The target is a sporulation protein from Lachnotalea sp. AF33-28.

Target sequence: MIKGGAALFDAVQIYMNGNQSLYIENYKGLIHYTDQLIRIQAKKYKISVVGQELNIAAYTNEEMQITGFITDIRFEY

Starting antibody Fv, numbered sequentially along each chain: VH: EVQLVQSGAEVKKPGESLKISCKGSGYTSTAVATGWVRQMPGKGLEWMGIINQYKSETRYSPSFQGQVTISADKSISTAYLQWSSLKASDTAMYYCARSVMLDNDFDFWGQGTLVTVSS VL: DIVMTQSPDSLAVSLGERATINCKSSQSLFDEDLEINALAWYQQKPGQPPKLLIYWSSNQDSGVPDRFSGSGSGTDFTLTISSLQAEDVAVYYCQQNLGYPFTFGQGTKVEIK

In silico complex, binder last:
Amino acid sequence: MIKGGAALFDAVQIYMNGNQSLYIENYKGLIHYTDQLIRIQAKKYKISVVGQELNIAAYTNEEMQITGFITDIRFEY
Amino acid sequence: EVQLVQSGAEVKKPGESLKISCKGSGYTSTAVATGWVRQMPGKGLEWMGIINQYKSETRYSPSFQGQVTISADKSISTAYLQWSSLKASDTAMYYCARSVMLDNDFDFWGQGTLVTVSS
Amino acid sequence: DIVMTQSPDSLAVSLGERATINCKSSQSLFDEDLEINALAWYQQKPGQPPKLLIYWSSNQDSGVPDRFSGSGSGTDFTLTISSLQAEDVAVYYCQQNLGYPFTFGQGTKVEIK
């Protein structure tokens, strides 16, 4: 009996490969996109990815890949 | 850095065709939408339409439906606004602007393309 | 179409004073799915393209001075410049992006008194 699926808690899943590649799943969509800031809307919060040379390398219904030099990941109410 | 660079000013006569461009850089163009806004001399902003490349969808304001064509070339990150037959009343400044999916506002704008149509 | 009406059409304000611009929509701009109001504010200085100031009625865009704030909900919205600066002379537009076509208000010209 495991509680906590993405649907139950509306959780975004984040996977990182070092500080230069980040994959996000279970988001609602993109709300800001520059080479220094990418902000994603989740159900109950926003996720701000801060860095340099940021880019969205892949963007599908199921996942987004962010590349670049990532310095901060912030969860905002 | 996000930039939208538009093609240069145009001086045309009524009845001529025209295609103006908006080249985006500093972002993946298929992750965003590009819209077009008209500003007639001394007047306000008018939303003309938008091309949403991540949905393969184009939408027009009713006022511009059938009057212009909005298109894009993904390979060169460029959106276009096109008239098959210009009228003098098409004299205006035309802006392209970028929009992200959920926000739908225009967060970055091109410098504008002045189109002058006179007989 | 959702009609956007701004007031006043023009506004003269002394340096350092508060400027207040109103925008009214012909229907509610509340997006129930996102729980936000789909209203943006833009600044257009003479000879320049518009610049985004406020998105979702009250969120400042990146790099926008803190003196610019947005408020309101439903059909009634306000842009406030808390202490007007010389560089704030511009025309200000509201825009709804709840439903196509994404209509603009007619604009409000702000000048130094």
């Amino acid at each position: 009996m495991i509680k906590g699926g993405a649907a139950l808690f509306d959780a975004v899943q984040i996977y990182m490969n070092g500080n230069q590649s980040l994959y996000i799943e279970n988001y609602k969509g993109l709300i800001h996109y520059t080479d220094q800031l990418i902000r994603i809307q989740a159900k109950k919060y926003k996720i701000s990815v801060v860095g340099q040379e940021l880019n969205i390398a892949a963007y599908t219904n199921e996942e987004m890949q962010i590349t670049g030099f990532i310095t901060d990941i912030r969860f905002e109410y | 850095e996000v930039q939208l660079v538009q093609s240069g000013a145009e001086v045309k006569k009524p009845g001529e065709s025209l295609k103006i461009s908006c080249k985006g850089s500093g972002y993946t163009s298929t992750a965003v939408a590009t819209g077009w806004v008209r500003q007639m001399p001394g007047k306000g902003l008018e939303w003309m339409g938008i091309i949403n490349q991540y949905k393969s969808e184009t939408r027009y304001s009713p006022s511009f439906q059938g009057q212009v064509t909005i298109s894009a070339d993904k390979s060169i990150s460029t959106a276009y606004l096109q008239w098959s037959s210009l009228k003098a009343s098409d004299t205006a400044m035309y802006y392209c602007a970028r929009s992200v999916m959920l926000d739908n506002d225009f967060d970055f704008w091109g410098q504008g393309t002045l189109v002058t149509v006179s007989s | 179409d959702i009609v956007m009406t701004q007031s006043p059409d023009s506004l003269a304000v002394s340096l350092g004073e508060r400027a207040t611009i109103n925008c009214k929509s012909s229907q509610s701009l509340f997006d129930e799915d996102l729980e936000i109001n789909a209203l943006a504010w833009y600044q257009q200085k003479p000879g320049q393209p518009p610049k985004l100031l406020i998105y979702w009625s009250s969120n400042q865009d990146s790099g926008v001075p803190d003196r610019f704030s947005g408020s309101g909900s439903g059909t009634d919205f306000t842009l406030t410049i808390s202490s007007l600066q010389a560089e704030d002379v511009a025309v200000y537009y509201c825009q709804q992006n709840l439903g196509y076509p994404f209509t603009f208000g007619q604009g409000t010209k702000v000048e130094i008194k």

All structures and binding outcomes here come from computational prediction, and none has been measured.

What does heavy-chain Y27I do in CDR-H1?

Prediction: The swap is expected to hurt. Y27 rests against target Y33, while the isoleucine variant cannot be placed with confidence. A flat ring may suit the target's tyrosine better than a shorter, branched side chain. The starting sequence remains the working design.

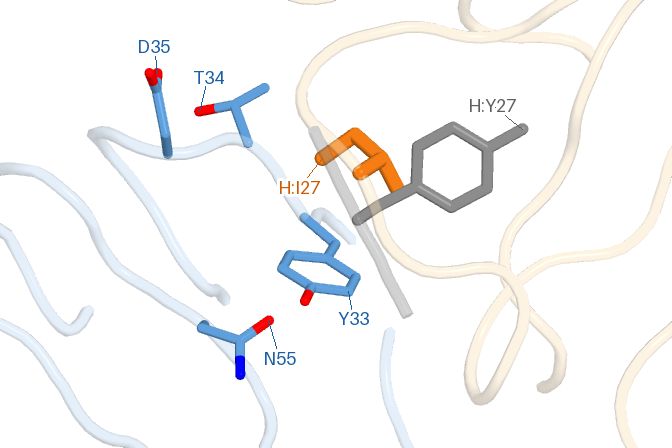
Heavy-chain Y27I near target Y33, T34, D35 and N55, with the old side chain gray, the new one orange and the target blue. Here and below, any dashes link polar atoms that lie close in one sampled model; only those that persist from model to model count as bonds in the text.

How does heavy-chain T28N fare together with light-chain Y55H?

Prediction: The pair is expected to help. In CDR-H1, N28 keeps the threonine's backbone hydrogen bond to target Y33 and its bond to the backbone of target I56. It gives up further bonds to target Y33 and N55, and packs against the Y33 ring. Light-chain Y55, a framework residue, only grazes target R39, and histidine finds no lasting contact. The contacts do not clearly explain the gain, and both swaps enter the working design.

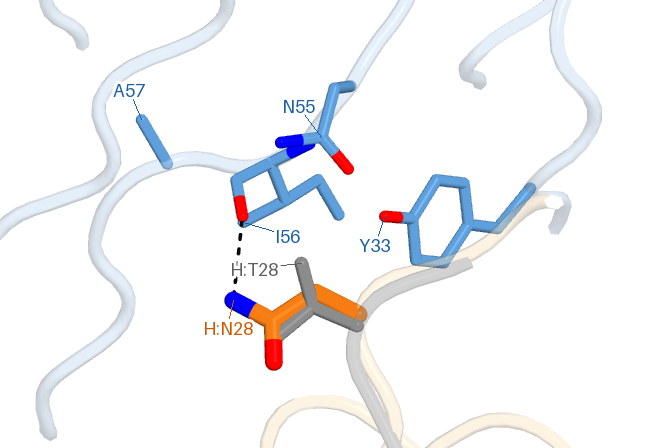
Heavy-chain T28N beside target Y33, N55, I56 and A57.

What about heavy-chain N28H/Y54W?

Prediction: These swaps are expected to hurt, so neither is kept. N28 bonds to target Y33 and I56, and Y54 in CDR-H2 leans on target Y59. With larger rings at both positions, no reliable pose emerges. Crowding is a plausible cause, though it could arise at either site.

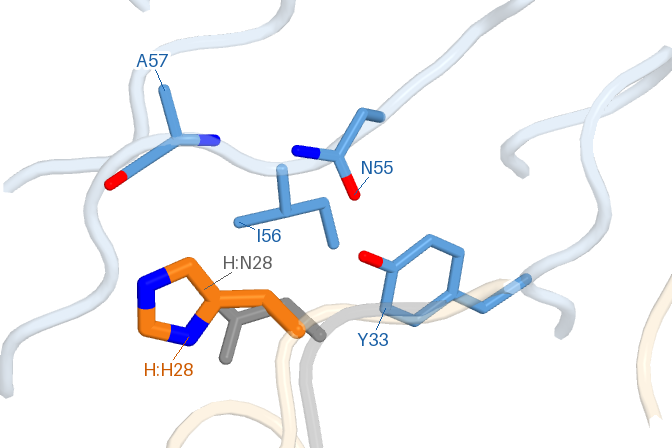
Heavy-chain N28H with target Y33, N55, I56 and A57.

What happens with heavy-chain Y27H/V32R?

Prediction: This combination is expected to hurt badly. Both original CDR-H1 residues pack against target Y33, and the variant's placement is uncertain. A more polar ring and a long, charged side chain probably make poor substitutes for that largely nonpolar cover. The working design stands.

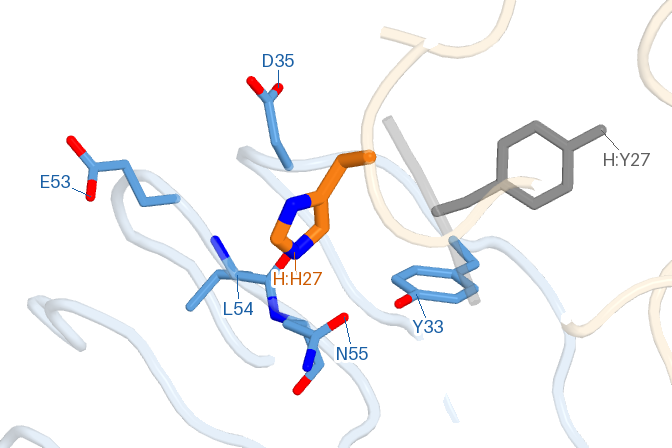
Heavy-chain Y27H near target Y33, D35, E53, L54 and N55.

Now take heavy-chain A31V with light-chain S62L. How does the design respond?

Prediction: Together they are expected to help, and both are carried forward. Heavy-chain A31 in CDR-H1 touches target I56 and Y59, and valine reaches target Y33 as well. In CDR-L2, light-chain S62 has no stable partner, whereas leucine lies against target H32. Each adds nonpolar surface within reach of the target, so either or both could supply the gain.

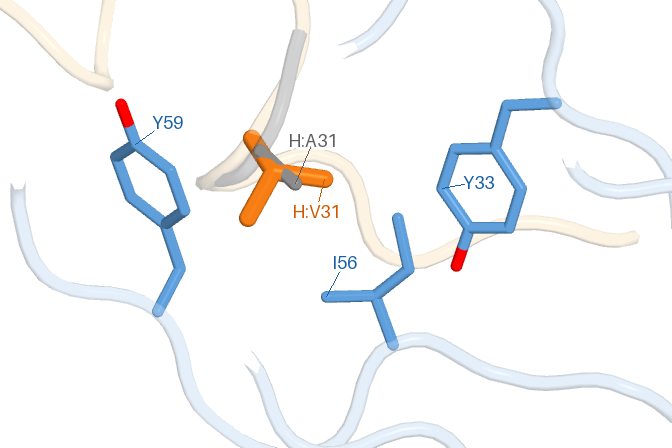
Heavy-chain A31V among target Y33, I56 and Y59.

What follows from heavy-chain R98S with light-chain L34I?

Prediction: The swaps are expected to hurt severely and are discarded. Heavy-chain R98 in CDR-H3 hydrogen-bonds to the backbone of target Y33, while light-chain L34 in CDR-L1 just brushes target K28. The variant has no dependable pose. Serine is probably too short to replace the arginine's bond, though the light-chain swap may also contribute.

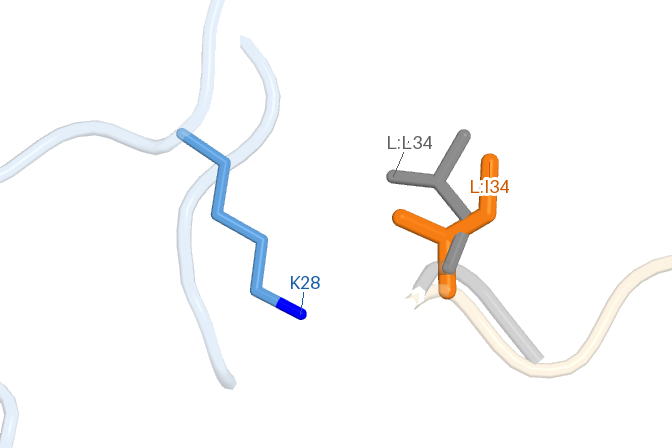
Light-chain L34I, laid onto the earlier design's pose, beside target K28.

How does CDR-H3 respond to heavy-chain V100L/D103M?

Prediction: This pair is expected to help. V100 covers target L30 and I31, and the longer leucine extends over target H32 and Y33 too. M103 meets target I31 as the aspartate did, but without putting a charge against a hydrocarbon side chain. Light-chain L34 also settles on target K28, and light-chain W56 reaches target Q41.

There are costs. Heavy-chain L102 loses its backbone hydrogen bond with target L30 and its contact with target I31, and heavy-chain N28 stops packing on target Y33. Better nonpolar coverage of this target strand seems to outweigh them, and both swaps join the working design.

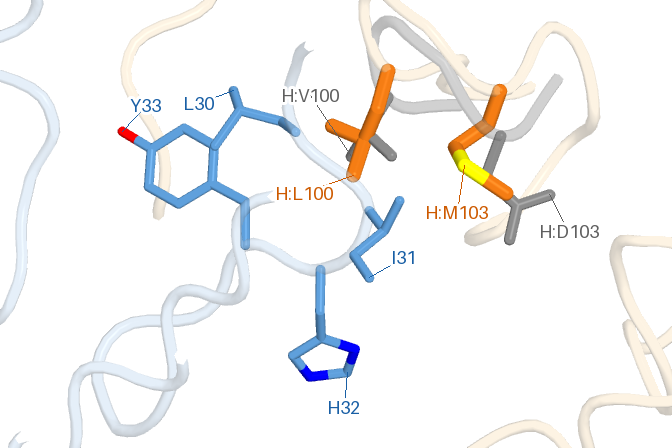
Heavy-chain V100L/D103M along target L30, I31, H32 and Y33.

What is the effect of heavy-chain L100G with light-chain E35Q?

Prediction: They are expected to hurt a great deal, and the model cannot settle on a pose. Glycine removes the side chain spanning target L30 to Y33 and makes CDR-H3 more flexible. Light-chain E35 in CDR-L1 has no regular target contact to lose, so the glycine is the likelier cause. Neither swap is retained.

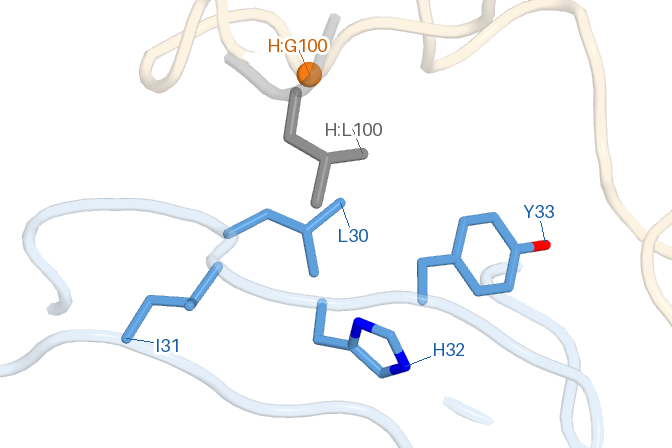
Heavy-chain L100G beside target L30, I31, H32 and Y33.

Where does heavy-chain R98Q/F108I lead?

Prediction: Here the swaps are expected to hurt sharply. Two CDR-H3 contacts disappear: R98 no longer bonds to the backbone of target Y33, and I108 fails to replace the ring lying on target T34. Heavy-chain N28 trades its backbone bond to target Y33 for packing, heavy-chain V32 leaves that same residue, and light-chain W56 leaves target I31.

New contacts, from heavy-chain T30 to target Y59 and heavy-chain M101 to target Y27, evidently do not compensate. The shorter side chains may let the antibody shift on the target. The working design is unchanged.

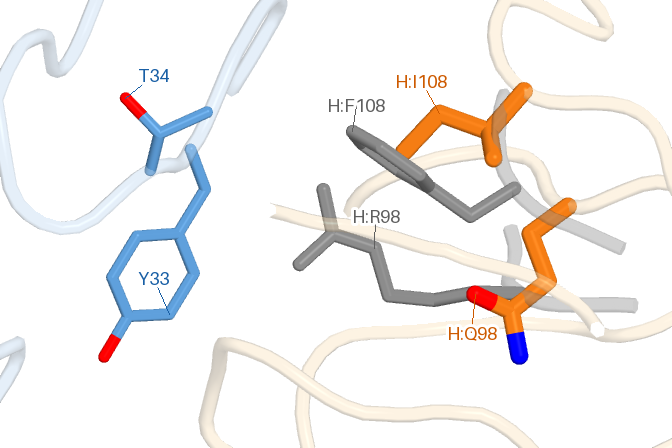
Heavy-chain R98Q/F108I near target Y33 and T34.

How about heavy-chain L100F with light-chain L34P?

Prediction: The two are expected to hurt substantially and are set aside. Heavy-chain F100 covers the same target stretch as leucine, L30 to Y33, and heavy-chain N28 regains its packing on target Y33. Light-chain position 34 switches from target K28 to Q41. These contacts hardly account for so large a loss. The ring may fit awkwardly, or proline may distort CDR-L1.

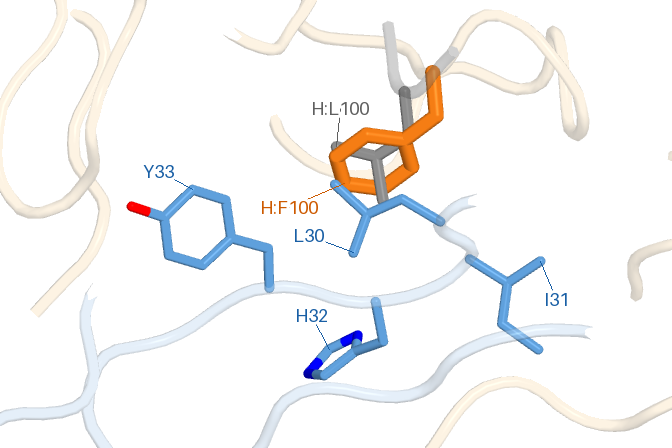
Heavy-chain L100F against target L30, I31, H32 and Y33.

What does heavy-chain Y54V do on its own?

Prediction: It is expected to help, and valine enters the working design. Both side chains pack against target Y59, so the gain involves no new partner. A compact nonpolar group may sit more comfortably here than a large ring, which would also fit the earlier result with tryptophan.

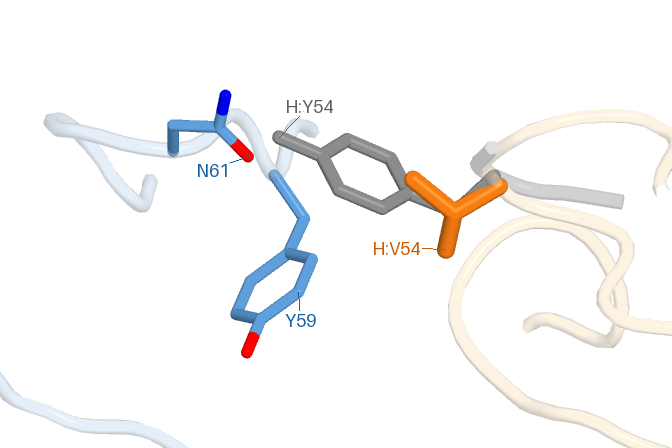
Heavy-chain Y54V near target Y59 and N61.

What if heavy-chain V54Y and light-chain H55Y restore two starting residues?

Prediction: Restoring them is expected to hurt. Heavy-chain position 54 still touches target Y59, and light-chain Y55 gains contacts with target I31 and H32 that histidine lacks. Extra contacts therefore do not guarantee a better design. The previous round points toward heavy-chain Y54 as a cause, leaving the light-chain effect unresolved. The working design keeps valine and histidine.

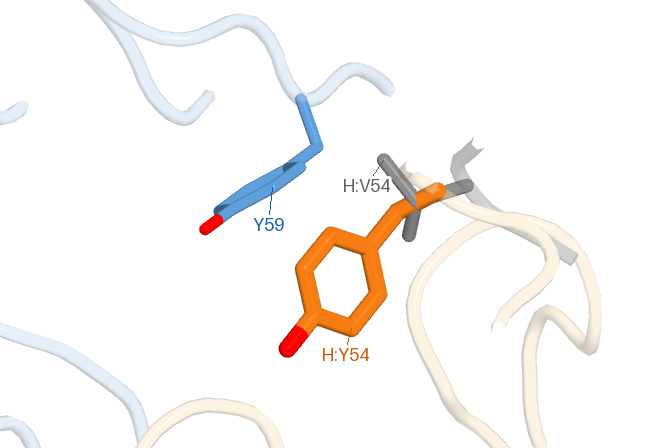
Heavy-chain V54Y beside target Y59.

How does heavy-chain Y27F compare?

Prediction: Little difference is expected. Phenylalanine lies against target Y33 just as tyrosine does. Taken with the isoleucine result, this suggests that the ring matters and its hydroxyl is dispensable. Tyrosine stays.

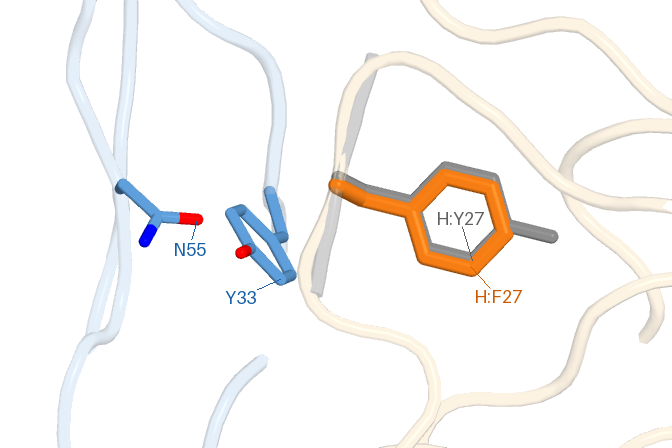
Heavy-chain Y27F with target Y33 and N55.

What comes of light-chain D61E in CDR-L2?

Prediction: The swap is expected to be about neutral. Aspartate only skims target H32, and glutamate keeps the charge without making a consistent contact. The position appears peripheral, and the working design retains aspartate.

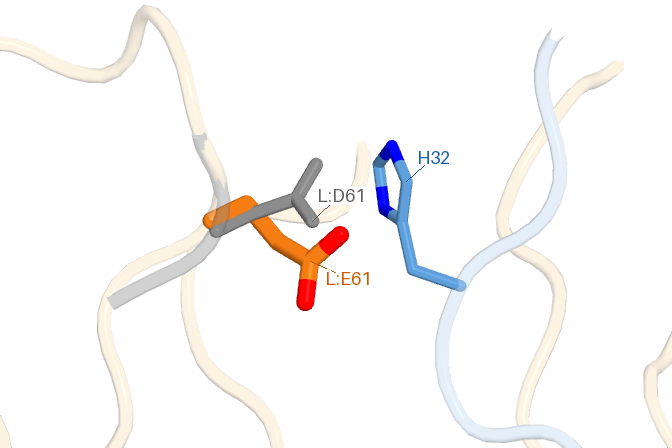
Light-chain D61E near target H32.

What happens with light-chain L34S/W56Y?

Prediction: These changes are expected to hurt considerably. L34 packs against target K28, and W56 in CDR-L2 covers target I31 and Q41. Neither smaller replacement stays in contact, and the salt bridge from light-chain D33 to target K28 is lost too. The two larger side chains may hold this edge of the interface in position. Neither swap is adopted.

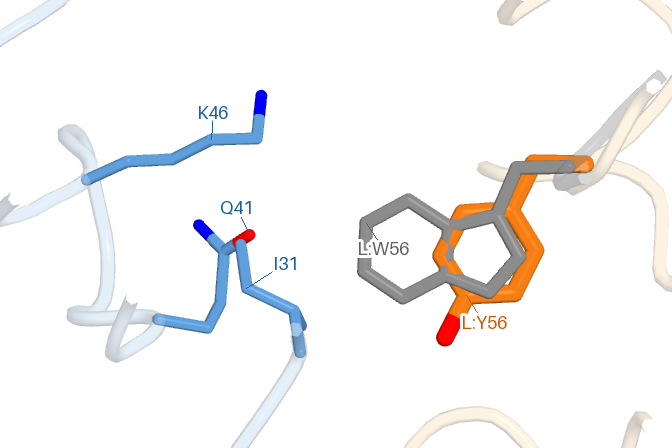
Light-chain W56Y with target I31, Q41 and K46.

The best design overall carries heavy-chain T28N/A31V/Y54V/V100L/D103M and light-chain Y55H/S62L. It is predicted to be far better than the start, with a confidently modelled interface.

Final sequence: VH: EVQLVQSGAEVKKPGESLKISCKGSGYNSTVVATGWVRQMPGKGLEWMGIINQVKSETRYSPSFQGQVTISADKSISTAYLQWSSLKASDTAMYYCARSLMLMNDFDFWGQGTLVTVSS VL: DIVMTQSPDSLAVSLGERATINCKSSQSLFDEDLEINALAWYQQKPGQPPKLLIHWSSNQDLGVPDRFSGSGSGTDFTLTISSLQAEDVAVYYCQQNLGYPFTFGQGTKVEIK

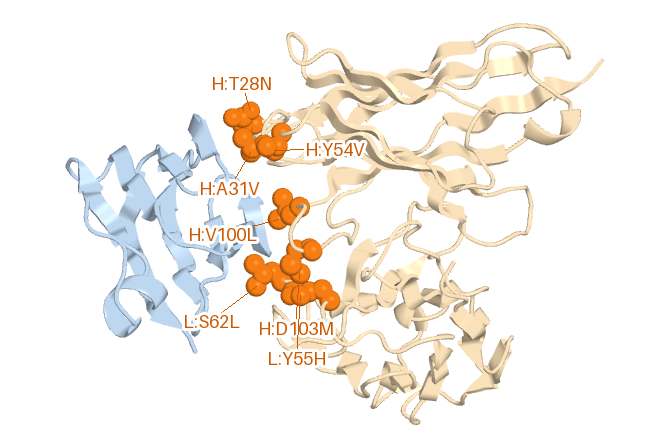
The whole final complex, with the target pale blue, the binder pale orange and side chains that differ from the start as orange spheres.

The predictions favor a binder that covers target K28 to T34 with mostly nonpolar side chains and a few well-placed polar bonds. Around target Y33, they favor tyrosine or phenylalanine at heavy-chain 27, valine at 32, and hydrogen bonds from heavy-chain N28 and R98. Heavy-chain L100 spans target L30 to Y33, flanked by heavy-chain L102 at target K28, G29 and Q41, heavy-chain M103 at target I31, and heavy-chain V2 and F108 at target T34. Compact valines at heavy-chain 31 and 54 suit target Y59.

On the light chain, the favored arrangement places D33 and L34 at target K28, W56 over target I31 and Q41, and L62 against target H32. The predictions caution against shortening heavy-chain R98 or F108, losing the ring at heavy-chain 27, charging heavy-chain 32, using glycine or phenylalanine at heavy-chain 100, putting large rings at heavy-chain 54, and shrinking light-chain L34 and W56. Most of these warnings come from paired swaps, so the results at heavy-chain 27 and 54 are the firmest.